Interviewer: Our starting design is a 70-residue minibinder for the bacterial addiction module toxin RelE.

Target: MPSRRKTRVFKTSRFSRDAKKARISDVDLCEAIAQAMAGQADDLGGGVFKKRLNDNMHRSIVLAKGGRYWVYEYLFAKKDRDNIEPDELVAFRLLVKSYAGLTDLQIAQLVRAKHFVEICHDDTA

Starting design: NKKKKKKKFKKILKELKKEYEKLKKEYPNNEIVLEVIALQLVLEVIMYFQKNKERELAKEFLKEFEKLLQ

In silico complex, binder last:
């Protein structure tokens, strides 16, 4: 019986707003996450990653990986800050733990409530 | 200025606790979804304090929220 164990990628509603303002497309994000999966990201521990966008050295993203779910959590510009702070990292790690426990039904609930926006659809069954 | 920031901290915390109770009713028996939504709200507050260079208030806010999760 085929299993739906593929990696799924989401944006939070906050990230969606910030990415739109920064003119970062879903195509750019899907390229960035493929690079992160290949190890081209800073591993901050606890399932939290930081990555600079390849064509925008002034922007960094924060990714949270919980199980097979990747979530774009935060976007920041170098002019505003150099890195995330320890208390922010604690909060990101708590989110990762919660994401790891999500079922597909709970993910669908978060999408219906517009807390998540799914991107990088890959229907290779 | 510090008194004003502490007043705002207490107001934000009170509002978050009220919202958390509303979320508990909206998502009964769905603790993981509740945690996800609540943590995303907390993260926005922490980042608000960090943006305003209020690092100690951000730390204290996270501590207060962790007590709610137990």

How does it sit?

Designer: The binder's second helix lies along the target. Its V36, L39 and L43 cover a largely hydrophobic patch around target L95 and Y99. At one end, binder N30 meets target Q106 and Q109; at the other, binder Q50 faces an acidic cluster. All structures and binding outcomes here are computed, with no experiment behind them.

Interviewer: Binder L43 rests on target A91, F92 and L95. If we introduce L43I, should we expect improvement?

Designer: No, expect no meaningful change. Isoleucine keeps those contacts, suggesting either shape fits. The parent sequence, our best so far, retains leucine.

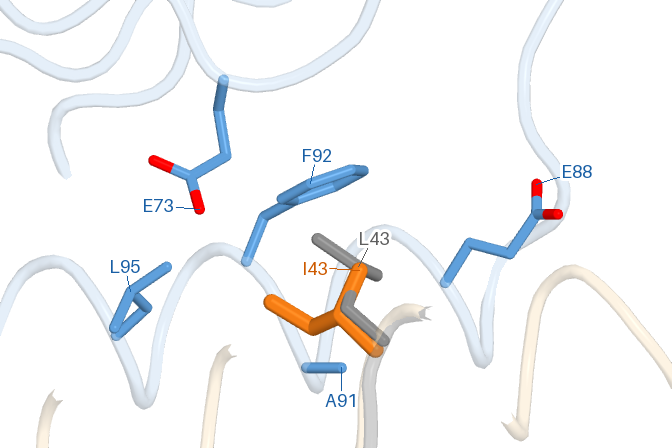
L43I near target A91, F92 and L95, with the old side chain gray, the new one orange and target residues blue. These views use one predicted model apiece and draw its polar contacts as dashes; the text goes by what most predictions agree on, which may be fewer bonds.

Interviewer: Binder Q50 touches target E85 and E88 and hydrogen-bonds to D87. True or false: Q50H would boost affinity.

Designer: True, predicted affinity rises. Histidine keeps those contacts and also packs against D87, so its ring probably fits the cluster more closely. Q50H joins the parent sequence.

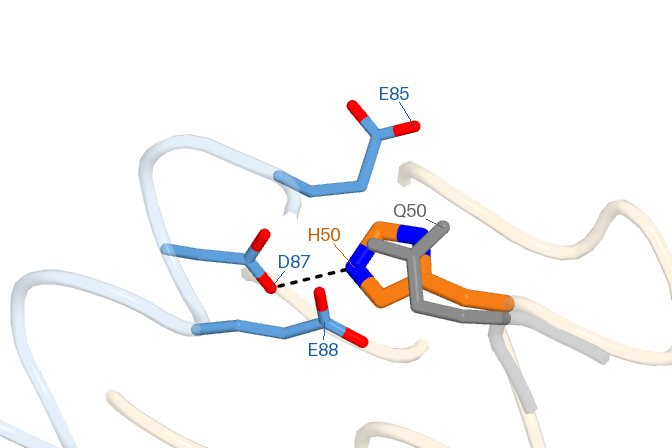
Q50H beside target E85, D87 and E88.

Interviewer: Binder Q40 hydrogen-bonds to target E73 and Y99 and touches L95; binder R55 forms a salt bridge with target E85. Is Q40H with R55K better, worse or the same?

Designer: Better, as modelled. H40 keeps glutamine's contacts and adds packing against E73 and Y99. That may outweigh losing the salt bridge and binder Y27's contact with target Q109, though this step cannot separate the replacements. Both carry forward.

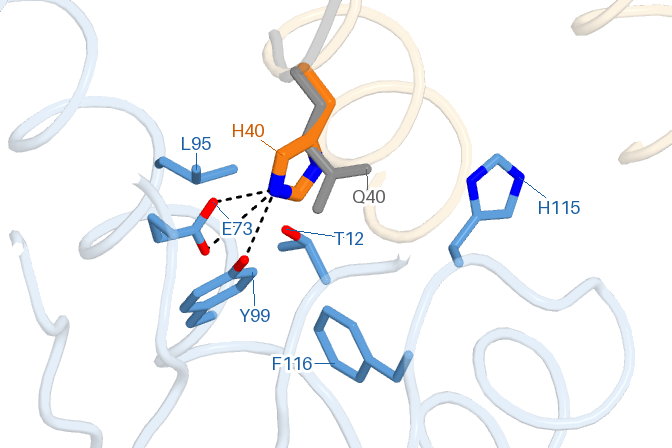
Q40H among target E73, L95 and Y99.

Interviewer: Binder I46 grazes target D87, E88 and A91, and binder E66 grazes target L94. Does binding get worse or better with I46V and E66D?

Designer: Worse, the prediction says. V46 no longer reaches A91, and D66 has no lasting contact. Even light contacts may matter, but either shortening could be responsible.

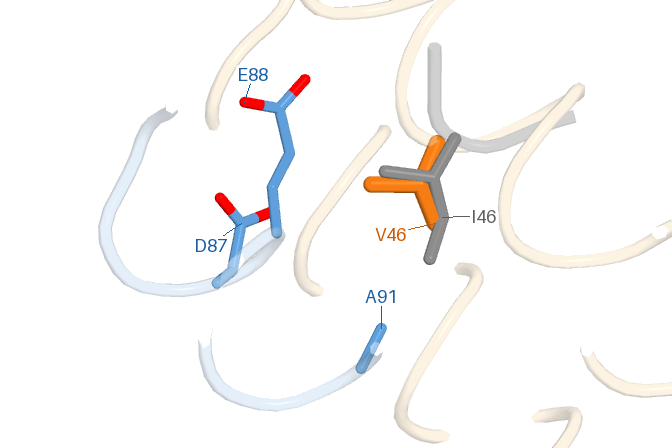
I46V near target D87, E88 and A91.

Interviewer: Binder I32 lies against target G101 and L102, while H40 bonds to target E73 and Y99. Should we expect I32V with H40M to help?

Designer: No, expect a large decline. V32 keeps its contacts, but M40 touches only target L95. The lost hydrogen bonds are the likelier cause.

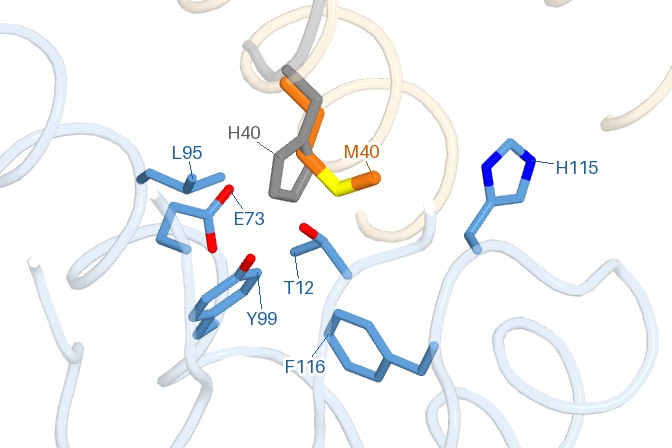
H40M among target E73, L95 and Y99.

Interviewer: Binder H50 sits against the acidic cluster, and A58 brushes target D87. True or false: H50R with A58V would raise affinity.

Designer: False; predicted affinity falls sharply. R50 forms salt bridges with target D87 and E88 but approaches the target's positive R81. V58 still only brushes D87, while binder K59 and L62 lose contacts. Repulsion or disturbed packing may outweigh the bridges.

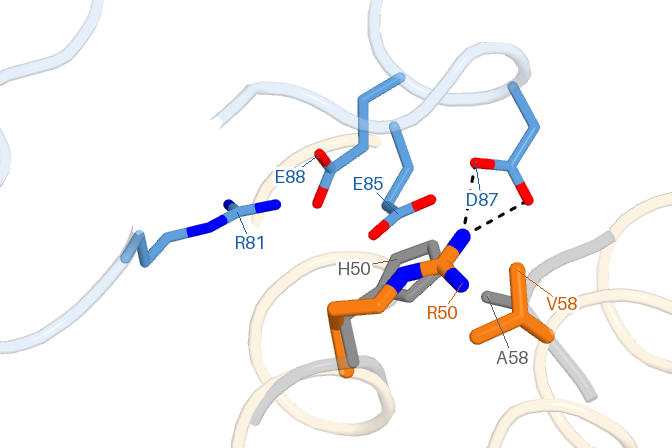
H50R and A58V with target R81, E85, D87 and E88.

Interviewer: Binder I37 contacts target L110 and H115. Is I37L better, worse or the same as the parent sequence?

Designer: Predicted to be worse. Leucine keeps both partners, but binder V36, K59 and L62 lose contacts, even as Y27 regains one. The different branching may shift how the binder sits.

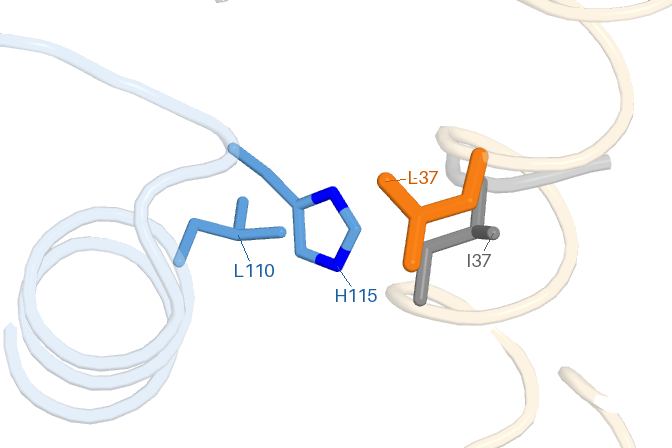
I37L beside target L110 and H115.

Interviewer: Binder N30 hydrogen-bonds to target Q106 and Q109; binder V36 nestles among target L95, Y99, L102 and L110. Is binding worse or better with N30Y and V36N?

Designer: Far worse, as computed. Y30 makes no stable contact, and N36 keeps only Y99 and L110. Lost hydrogen bonds and a polar group in a greasy pocket could both contribute.

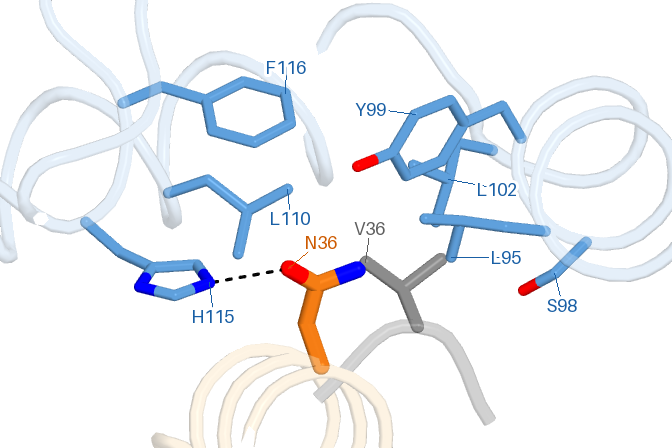
V36N among target L95, Y99, L102 and L110.

Interviewer: If we put V36S alone into that pocket, should we expect improvement?

Designer: No, expect a steep decline. Serine hydrogen-bonds to target S98 and touches Y99, but loses the leucines, and binder E35 loses its bond to S98. A hydroxyl apparently cannot replace the hydrophobic packing.

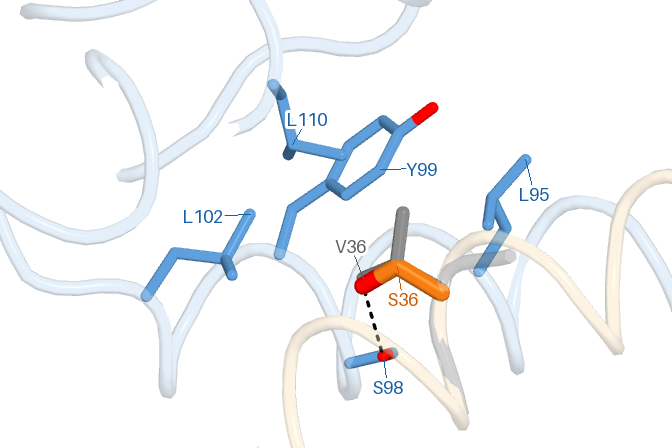
V36S with target L95, S98, Y99, L102 and L110.

Interviewer: True or false: V36F, in the same leucine-lined pocket, would boost affinity.

Designer: False; modelled affinity drops greatly. Phenylalanine touches target Y99, L110 and F116 but leaves L95 and L102, and binder H40 loses its bond to Y99. The ring is probably too bulky.

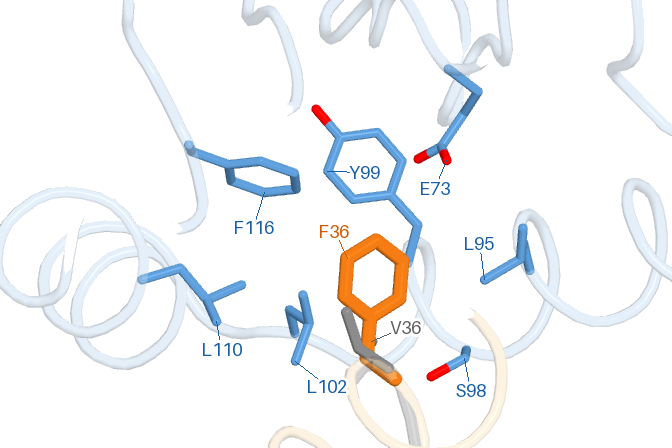
V36F with target L95, Y99, L110 and F116.

Interviewer: Binder E35 hydrogen-bonds to target S98. Is E35R better, worse or the same?

Designer: About the same, by prediction. Arginine only skims S98, while binder Y27 regains target Q109. That hydrogen bond seems dispensable, though the parent sequence keeps E35.

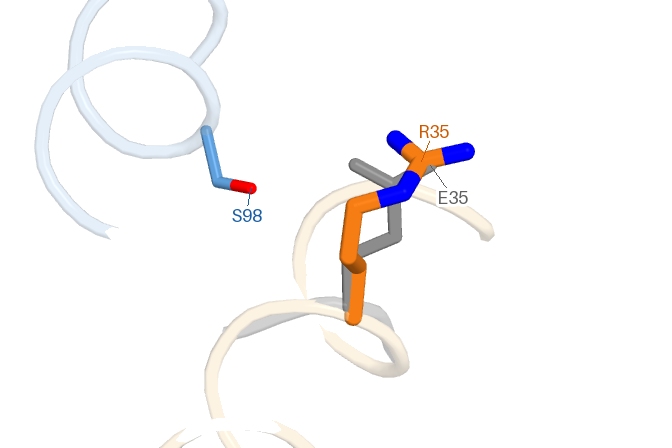
E35R beside target S98.

Interviewer: Binder I32 rests on target G101 and L102. Does binding get worse or better with I32V alone?

Designer: Most likely neither, the prediction suggests, so I32 stays. Valine holds both contacts. This points to H40M as the cause of the earlier paired decline.

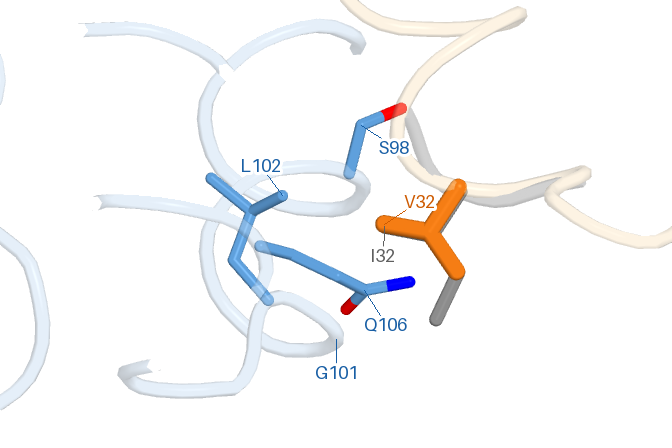
I32V near target G101 and L102.

Interviewer: Binder N30 bonds to target Q106 and Q109 from a loop. Should we expect N30L to improve things?

Designer: No, expect a decline. Leucine merely grazes Q109. Like tyrosine, it loses both hydrogen bonds, so the small amide seems to suit these glutamines.

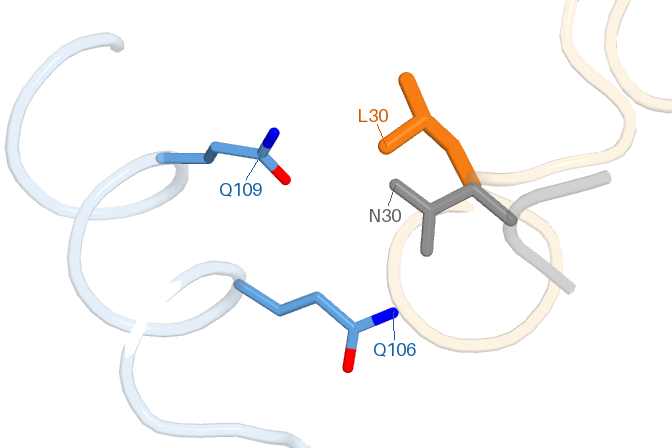
N30L beside target Q106 and Q109.

Interviewer: Binder M47 spans target Y74, E88 and F92, and I32 meets target G101 and L102. True or false: I32L with M47V would raise affinity.

Designer: False; expected affinity goes down. L32 adds target S98, but V47 retains only Y74, and binder H40 stops packing against target E73. Losing methionine's reach is a plausible cause, though neither replacement appears alone.

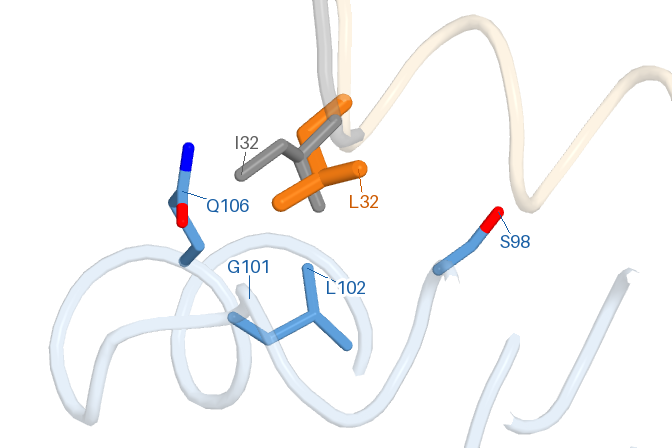
I32L near target S98, G101 and L102.

Interviewer: Binder H50 touches target E85, D87 and E88, hydrogen-bonding to D87. Is H50M better, worse or the same?

Designer: Far worse, as modelled. Methionine keeps E85 and E88 but loses D87 entirely. Glutamine and histidine both bond to D87, which probably matters, although the arginine variant suggests that engaging it is no guarantee.

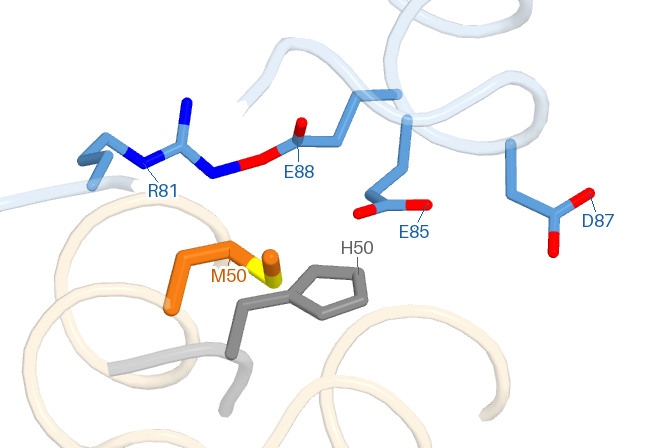
H50M with target E85, D87 and E88.

Interviewer: Binder H40 engages target E73, L95 and Y99, while I46 lightly touches target D87, E88 and A91. Is binding worse or better with H40N and I46Y?

Designer: Predicted binding is much worse. N40 keeps only the Y99 hydrogen bond. Y46 bonds to E88, but binder H50 loses D87 and E88, bonding to target E85 instead. Disruption at either histidine site could explain it.

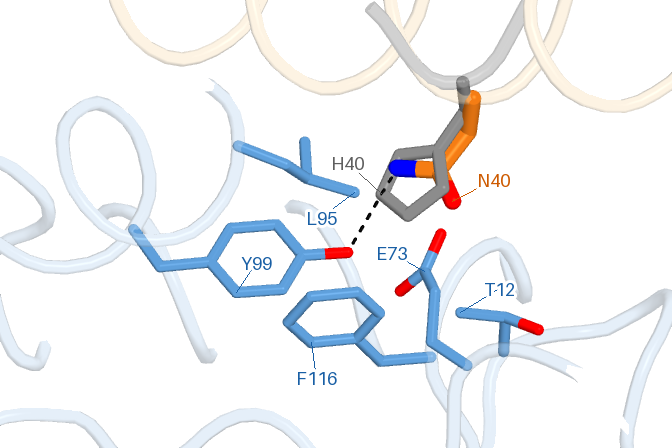
H40N among target E73, L95 and Y99.

Interviewer: Binder V33 leans on target Q106, and H50 holds the acidic cluster. If we introduce V33Q and H50P, should we expect improvement?

Designer: No, expect a large decline. Q33 hydrogen-bonds to target Q109 and the backbone of Q106, but binder N30 loses its Q109 bond, and P50 has no sustained contact. Proline may also distort the helix, though this step cannot apportion blame.

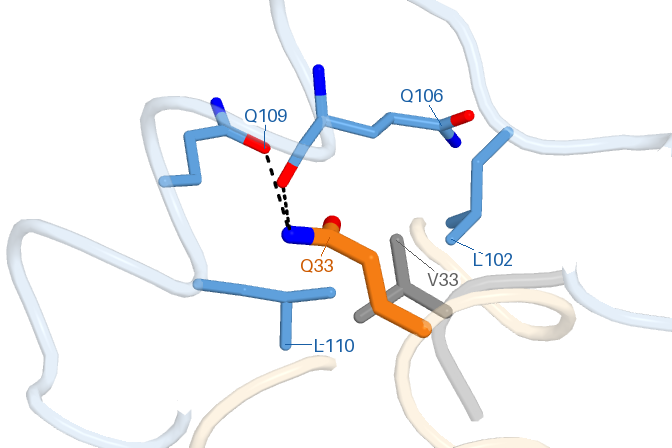
V33Q near target Q106, Q109 and L110.

Interviewer: Which design comes out best overall?

Designer: The one carrying Q40H, Q50H and R55K. It is predicted to bind far better than the start, with a confidently modelled interface.

Final design: NKKKKKKKFKKILKELKKEYEKLKKEYPNNEIVLEVIALHLVLEVIMYFHKNKEKELAKEFLKEFEKLLQ

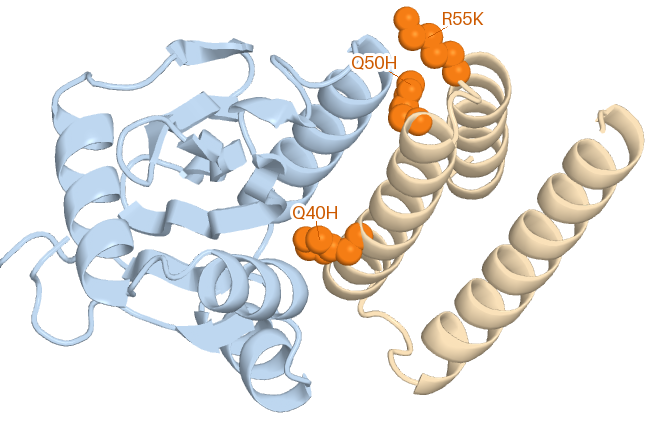
The final complex, with the target pale blue, the binder pale orange and side chains that differ from the start as orange spheres.

Interviewer: What does this target want from a binder?

Designer: The predictions favor a helix with a closely fitted hydrophobic face and well-placed polar groups. On the binder, that means compact valine at 36, isoleucine at 37, leucine or isoleucine at 43, and probably a long methionine at 47. They favor histidine at 40 for target E73 and Y99, histidine at 50 for target D87 and its acidic neighbours, and asparagine at 30 for target Q106 and Q109. Binder positions 32 and 35 allow some variation.

They disfavor polar or bulky residues at 36 and replacements that give up the hydrogen bonds at 30, 40 or 50. They also caution against arginine at 50, since the target's R81 stands beside that acidic cluster.